Antibody Fv design against yeast SWR1-complex protein 7

The starting design was an antibody Fv modelled against SWR1-complex protein 7 of Saccharomyces cerevisiae. All structures and effects on binding described here came from computation, not experiment. Residues are numbered sequentially along each chain.

Target sequence: MDCPSNVVLLLLQLVLQRQQTLAHRDKSVDLQTLLKDPVIDNDVLVEFKTHKLVQLYGPQYCRDISLRGLKTMVTDIFANGIPKNAQSSGNDQPVTVVDLANYYYMQRINELQNTELPQLKEALLTRLEHMI

Starting design: VH: EVQLVQSGAEVKKPGSSVKVSCKASGGSISGFGISWVRQAPGQGLEWMGVIIKLRGITDYAQKFQGRVTITADESTSTAYMELSSLRSEDTAVYYCARPLGNENLFDFAYWGQGTLVTVSS VL: NFMLTQPHSVSESPGKTVTISCTRSSGSIDDEDVQWYQQRPGSAPTTVIYRDSKRPSGVPDRFSGSIDSSSNSASLTISGLKTEDEADYYCQSGDEIENYAVFGGGTKLTVL

The two are predicted to dock like this:
């Protein structure tokens, strides 16, 4: 699914938070295990759909997403993983929610710095030229 | 590698109870939905219920509500299904099943070998 | 709850292609994932398709799953039929919010 990186980052943060809550409540479960194979339940769905970022700035399909849709999105994010250049030792280690969140955080910074800010500067300059 | 090993076959009289165990050899069961599915001779698969220990969830098919109890013991990585007030139509093979991961409850990737329960006088 | 309806039996010759249907009675087939299981006599079921169309490791690519929203159904397609494919096949879906699963009635595949 083609979802904006800021929305993906939010989803990963909410998923991380859920795993931390579950591991806190049940000491028999190791948090690191949950971070590799997270629970995606209705609590995550409700928190995602009602989040201010999604409500005010998210695309329509995120505001209307079903639990099945959310699970599919997370599954696809895990399947895509982190690019090969990030891990000399990563071939043998399962990707975690934290690894993915950090990756999408850096992707978001890169998009702002190298694409969106330059595009806004060019659009502003174009408007100024047409004011004459 | 996950394997689900169930307890052995049982012969029971009508009106009694049976408790079938399902031990996971590959690690914790707490985060997974462990389901029980039965199959009467010559019949199809019938879902009975699920336990998700980590989430504090136990849900049963309406047909079995009141007669089935599903539990789990994380210290032994074992789930249990107890069916009470047995009747002859409860004669079936009982399977436990586990999903592929914690994300989904019912994409069963691992099945126990089955436990034959025979109910006769 | 909803029901999943499968044909009672299908048959086809080795090397040919068979399609087994699975029709959902109420709600949309698109609401929840569909799994397919193979069961040979005397054995536990094994998964041949999960999440509509995905194959577990070790399942041949001649097994494929698909969804038809217009007929509210799922399909299992087995191409290049082999005699070893002779088995019972079950579709399964459920409800991940209300926490229940539903199996189809099963289809006996005969390879003649």
């Amino acid at each position: 699914m083609d979802c904006p990186s800021n929305v993906v980052l939010l989803l990963l943060q909410l998923v991380l938070q859920r795993q931390q809550t579950l591991a806190h409540r049940d000491k028999s479960v190791d948090l690191q295990t949950l971070l590799k194979d997270p629970v995606i339940d209705n609590d995550v769905l409700v928190e995602f759909k009602t989040h201010k970022l999604v409500q005010l700035y998210g695309p329509q399909y995120c505001r209307d997403i079903s639990l099945r849709g959310l699970k599919t999105m997370v599954t696809d994010i895990f399947a895509n993983g982190i690019p090969k250049n990030a891990q000399s030792s990563g071939n043998d280690q399962p990707v975690t929610v934290v690894d993915l969140a950090n990756y999408y955080y850096m992707q978001r910074i890169n998009e702002l710095q190298n694409t969106e800010l330059p595009q806004l500067k060019e659009a502003l300059l174009t408007r100024l030229e047409h004011m004459i | 590698e996950v394997q689900l090993v169930q307890s052995g076959a049982e012969v029971k009289k009508p009106g009694s109870s049976v408790k079938v165990s399902c031990k996971a050899s590959g690690g914790s069961i707490s985060g997974f939905g462990i389901s029980w599915v039965r199959q009467a001779p010559g019949q199809g698969l019938e879902w009975m219920g699920v336990i998700i220990k980590l989430r504090g969830i136990t849900d049963y098919a309406q047909k079995f509500q009141g007669r089935v109890t599903i539990t789990a013991d994380e210290s032994t990585s074992t789930a249990y299904m107890e069916l009470s007030s047995l009747r002859s139509e409860d004669t079936a093979v009982y399977y436990c099943a586990r999903p592929l991961g914690n994300e989904n409850l019912f994409d069963f990737a691992y099945w126990g070998q089955g436990t034959l329960v025979t109910v006769s006088s | 709850n909803f029901m999943l309806t499968q044909p009672h039996s299908v048959s086809e010759s080795p090397g040919k292609t068979v399609t087994i249907s699975c029709t959902r009675s109420s709600g949309s087939i698109d609401d929840e994932d569909v799994q397919w299981y193979q069961q040979r006599p005397g054995s536990a079921p094994t998964t041949v398709i999960y999440r509509d169309s995905k194959r577990p490791s070790g399942v041949p690519d001649r097994f494929s799953g698909s969804i038809d929203s217009s007929s509210n159904s799922a399909s299992l397609t087995i191409s290049g039929l082999k005699t070893e494919d002779e088995a019972d096949y079950y579709c399964q879906s459920g409800d991940e919010i209300e926490n229940y699963a539903v199996f189809g009635g099963g289809t006996k595949l005969t390879v003649l």

Heavy-chain L54 lay against target L22, D26, V29 and L34, while heavy-chain R55 formed a salt bridge with target D41. In CDR-H3, N102 hydrogen-bonded to target D37, and E103 reached target I40, K71 and T75. The light chain faced a basic patch, where its D33 and D52 paired with target R68 and its E96 with target K71.

The first candidate combined N to Q at heavy-chain position 104 with E to R at light-chain position 32. Predicted target engagement fell sharply relative to the starting design. The original residues had only grazed target K71 and R68, respectively, yet the candidate could not be placed reliably. An arginine near the basic patch may have been repelled, but the two changes were not separated.

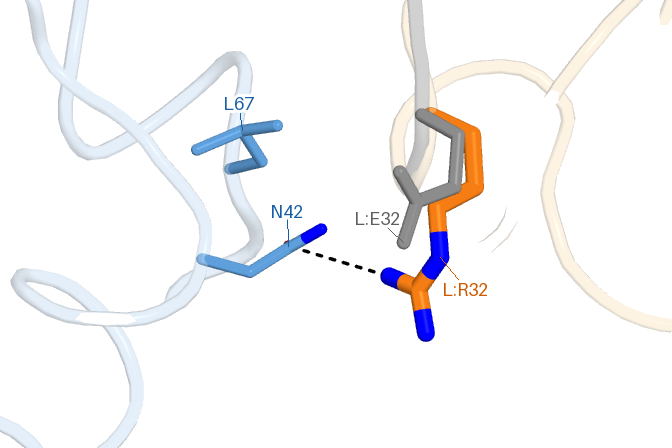
Light-chain E to R at position 32 near target N42 and L67, with the old binder overlaid on the new pose (old side chain gray, new orange, target residues blue). Here and below, any dashes link polar atoms that lie close in one sampled model; the discussion ignores those that don't recur across predictions.

Changing E to M at light-chain position 96 was likely to be highly detrimental to binding. This CDR-L3 glutamate had formed a salt bridge with target K71, which uncharged methionine cannot do, and no dependable binding pose emerged.

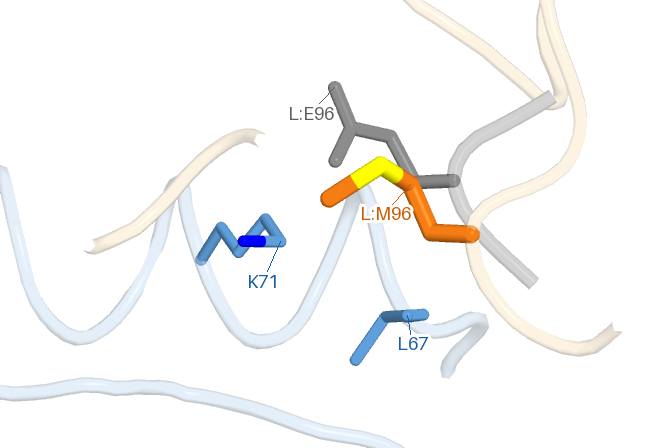
Light-chain E to M at position 96, with target L67 and K71.

With N to R at heavy-chain position 102, predicted binding was about equivalent to the running best. Asparagine had hydrogen-bonded to target D37 and rested against D37 and V39, whereas arginine formed a salt bridge with D37. Neighbouring heavy-chain E103 lost target I40 and T75, so gains and losses may have cancelled. The change was not kept.

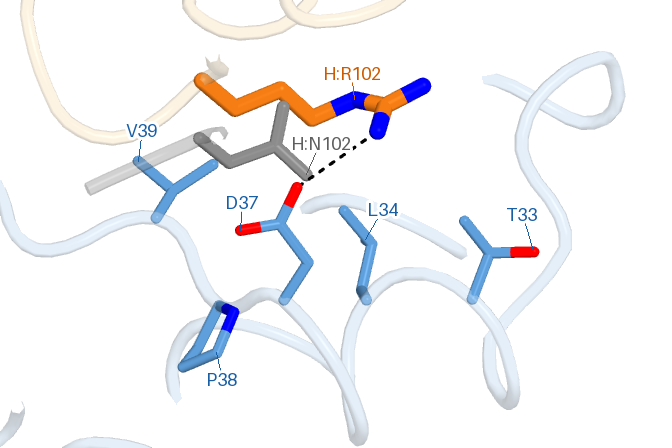
Heavy-chain N to R at position 102, with target T33, L34, D37, P38 and V39.

Changing E to W at light-chain position 96 greatly weakened predicted binding. As with methionine, the charge that paired with target K71 was removed and the pose became uncertain. The similar result for a flexible side chain and a bulky aromatic one suggested that the carboxylate mattered.

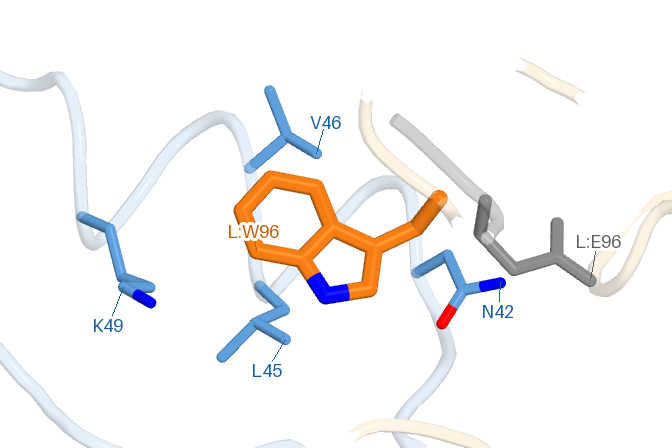
Light-chain E to W at position 96 near target N42, L45, V46 and K49, with the old binder overlaid on the new pose.

The next candidate carried R to N at heavy-chain position 55 and N to Q at heavy-chain position 104. Modelled engagement was much reduced. The arginine that had paired with target D41 was gone, the residue grazing target K71 was longer, and no reliable pose was found. Both candidates containing Q104 fared badly, but neither tested it alone.

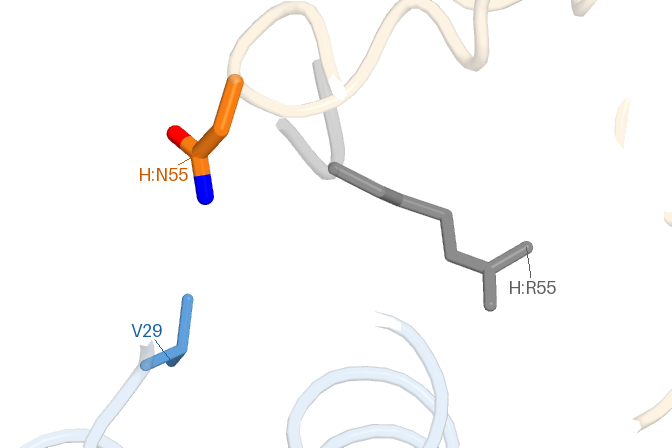
Heavy-chain R to N at position 55 near target V29, with the old binder overlaid on the new pose.

Changing N to K at heavy-chain position 102 was expected to be detrimental to binding. Asparagine had engaged target D37 and V39, while the lysine design had no trustworthy placement. Since arginine had been tolerated, positive charge alone did not explain the loss. The starting design remained the running best.

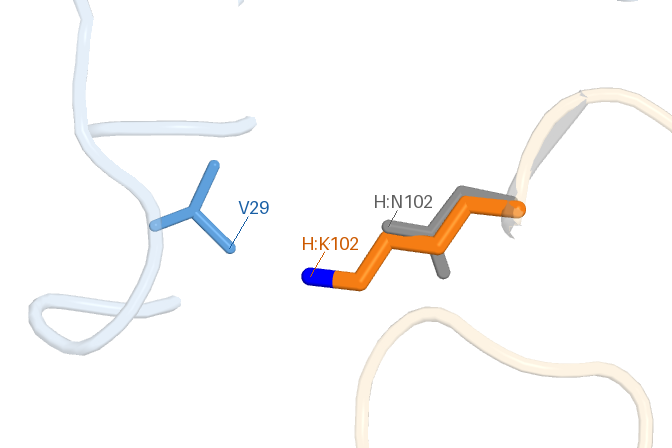
Heavy-chain N to K at position 102 near target V29, with the old binder overlaid on the new pose.

Combining N to H at heavy-chain position 102 with D to W at light-chain position 33 gave stronger predicted binding, and both changes were carried forward. Histidine preserved the backbone-mediated hydrogen bonds with target D37 and the packing against D37 and V39. Tryptophan in CDR-L1 replaced a salt bridge to target R68 with packing, plausibly because an aromatic ring can lie favorably against arginine. Elsewhere, heavy-chain E103 lost its hydrogen bond to target T75 and came near the like charge of target D37. This comparison alone could not divide the credit.

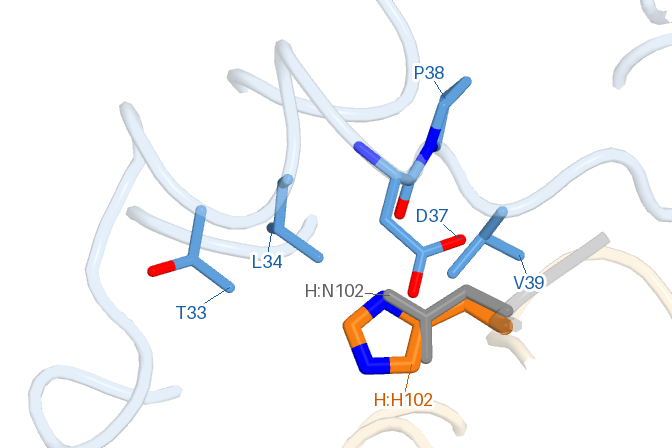
Heavy-chain N to H at position 102, with target T33, L34, D37, P38 and V39.

Changing D to E at light-chain position 31 left predicted binding essentially unchanged and was not retained. Both acids only brushed target R68, so the added length apparently offered little.

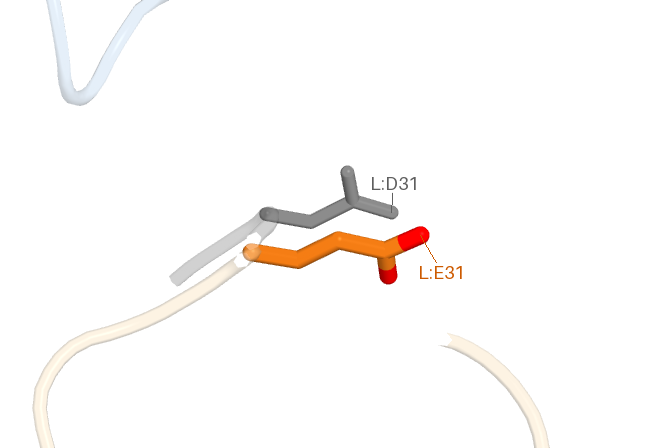
Light-chain D to E at position 31, with no target residue close enough to draw.

After a change of E to L at heavy-chain position 103, computed engagement improved, making this the running best. Leucine kept the packing against target I40 and the backbone hydrogen bond to target K71, and it also packed against K71. The gain probably came from removing a negative charge beside target D37 and offering a nonpolar surface to the isoleucine and the lysine's hydrocarbon stem.

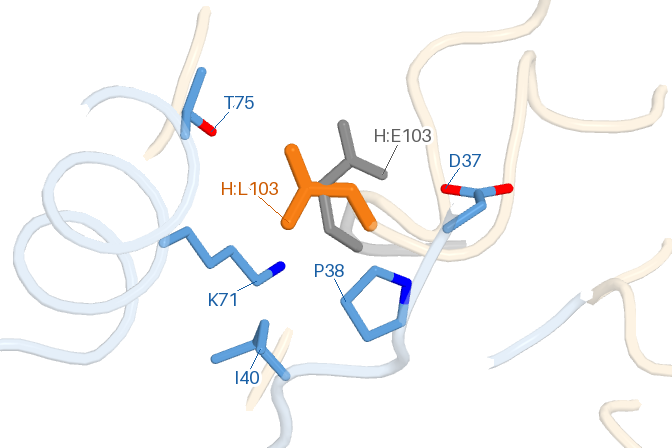
Heavy-chain E to L at position 103, with target D37, P38, I40, K71 and T75.

Changing G to S at light-chain position 94 was likely neutral for binding and was not kept. Neither residue made lasting contact with the target, and small shifts elsewhere brought no clear benefit.

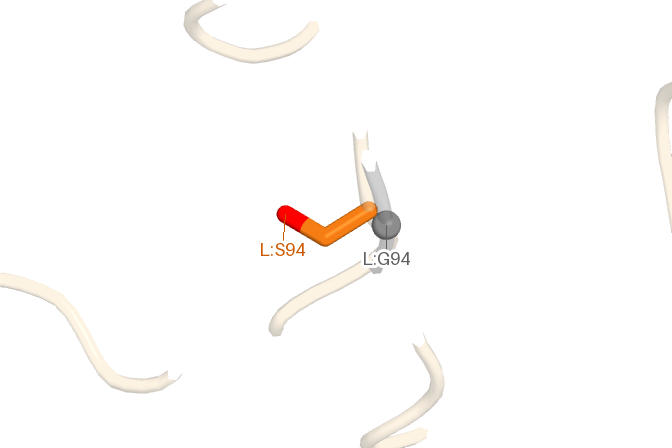
Light-chain G to S at position 94, with no target residue close enough to draw.

With L to K at heavy-chain position 54, predicted binding was far weaker than for the running best. This CDR-H2 leucine had rested against target L22, D26 and V29. Lysine kept only V29 and added a hydrogen bond to target S28, while heavy-chain R55 lost its packing against target D41. A charged side chain seemed poorly suited to this largely hydrophobic patch.

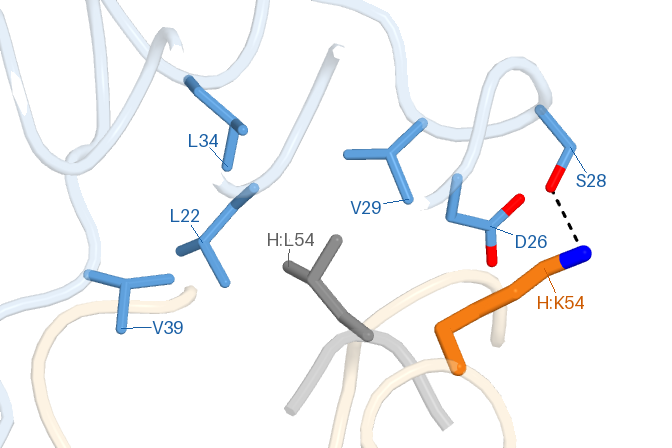
Heavy-chain L to K at position 54, with target L22, D26, S28, V29, L34 and V39.

Together, G to A at heavy-chain position 33 and H to R at heavy-chain position 102 left modelled binding about the same, and neither was adopted. Position 33 had no persistent target contact in either form. Arginine gained a salt bridge to target D37 but gave up histidine's packing against target L34 and V39 and some hydrogen bonding, possibly an even trade.

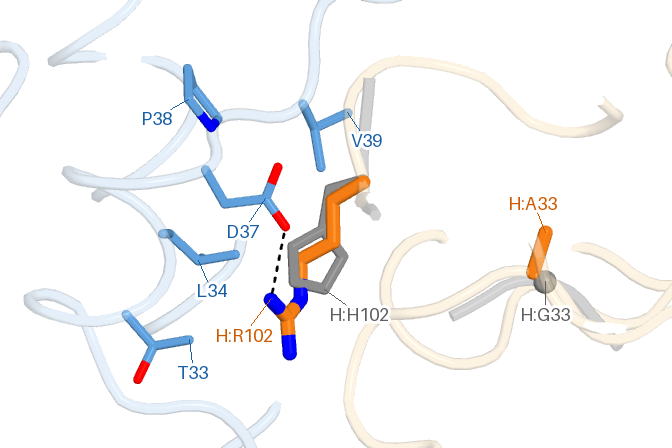
Heavy-chain H to R at position 102 and G to A at position 33, with target T33, L34, D37, P38 and V39.

Reverting W to D at light-chain position 33 was predicted to be slightly detrimental, so tryptophan stayed. Aspartate restored the salt bridge with target R68 but lost the ring's packing against target R68 and K71. This isolated one of the earlier paired changes and suggested that covering these long side chains was worth a little more than another charge pair.

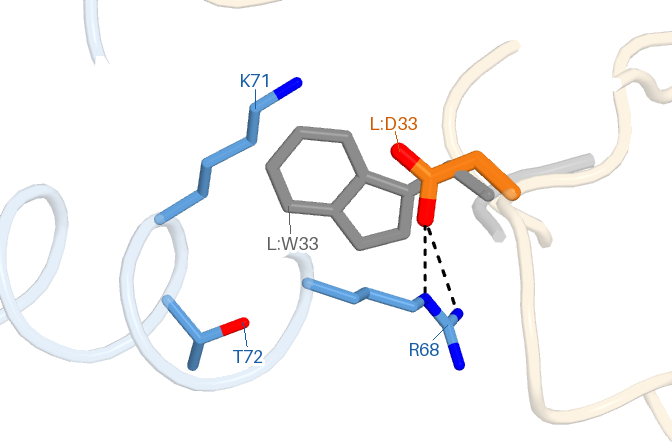
Light-chain W to D at position 33, with target R68, K71 and T72.

Another candidate joined G to Y at heavy-chain position 56 with H to R at heavy-chain position 102. Predicted engagement was reduced relative to the running best. Tyrosine reached target R25, where glycine had made no stable contact, and arginine again paired with target D37 while losing target L34. Heavy-chain E74 also lost a hydrogen bond to target S28. Arginine's earlier tolerance cast suspicion on the tyrosine, although that change was never tested alone.

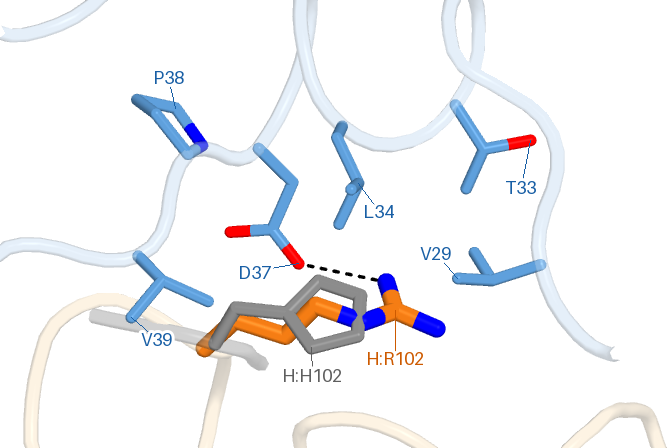
Heavy-chain H to R at position 102, with target V29, T33, L34, D37, P38 and V39.

Changing I to S at heavy-chain position 52 slightly strengthened predicted binding and was kept. Neither residue steadily touched the target, so the effect was presumably indirect. Heavy-chain L54 regained target L34, heavy-chain N104 hydrogen-bonded to target K71, and heavy-chain R55 moved away from target R18 and D41 to lie against target V39. The smaller side chain may have let CDR-H2 settle differently.

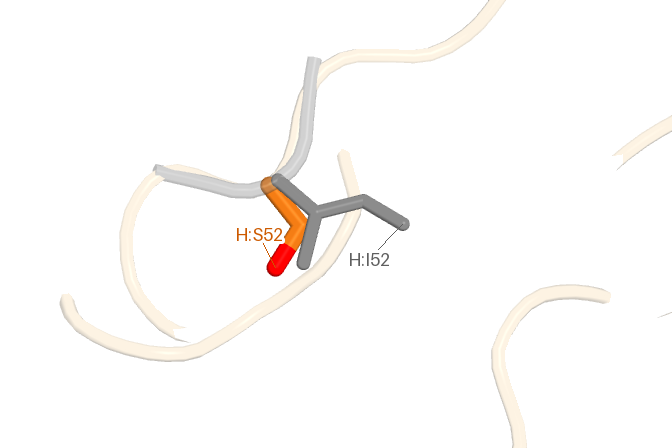
Heavy-chain I to S at position 52, with no target residue close enough to draw.

This candidate was the best overall, carrying heavy-chain S52, H102 and L103 and light-chain W33. Its interface was modelled with confidence, and its predicted binding was far better than that of the starting design.

Final design: VH: EVQLVQSGAEVKKPGSSVKVSCKASGGSISGFGISWVRQAPGQGLEWMGVISKLRGITDYAQKFQGRVTITADESTSTAYMELSSLRSEDTAVYYCARPLGHLNLFDFAYWGQGTLVTVSS VL: NFMLTQPHSVSESPGKTVTISCTRSSGSIDDEWVQWYQQRPGSAPTTVIYRDSKRPSGVPDRFSGSIDSSSNSASLTISGLKTEDEADYYCQSGDEIENYAVFGGGTKLTVL

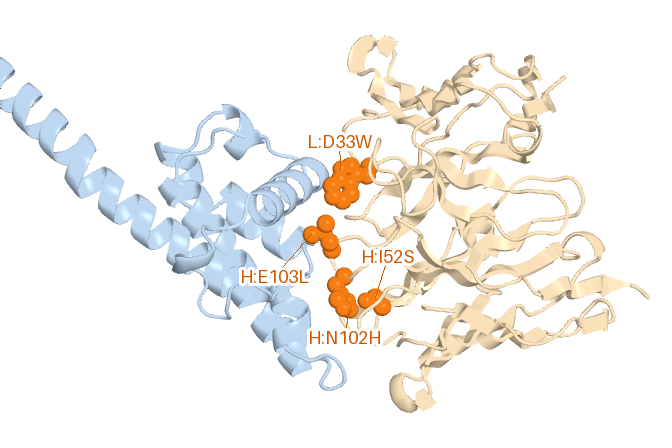
The final complex, with the target pale blue, the binder pale orange and side chains that differ from the start as orange spheres.

Overall, the predictions favored nonpolar packing from the heavy chain, with leucine at position 54 against target L22, V29 and L34, and leucine at position 103 against target I40 and K71. Heavy-chain position 102 suited a side chain that engaged target D37, with histidine retained and arginine tolerated, and serine was slightly preferred at heavy-chain position 52. On the light chain, they favored glutamate at position 96 for target K71 and, by a small margin, tryptophan at position 33 across target R68 and K71. Light-chain D52 also paired with target R68 but was never varied. The predictions argued against lysine at heavy-chain positions 54 and 102, an acid at heavy-chain position 103, and hydrophobic replacements for light-chain E96.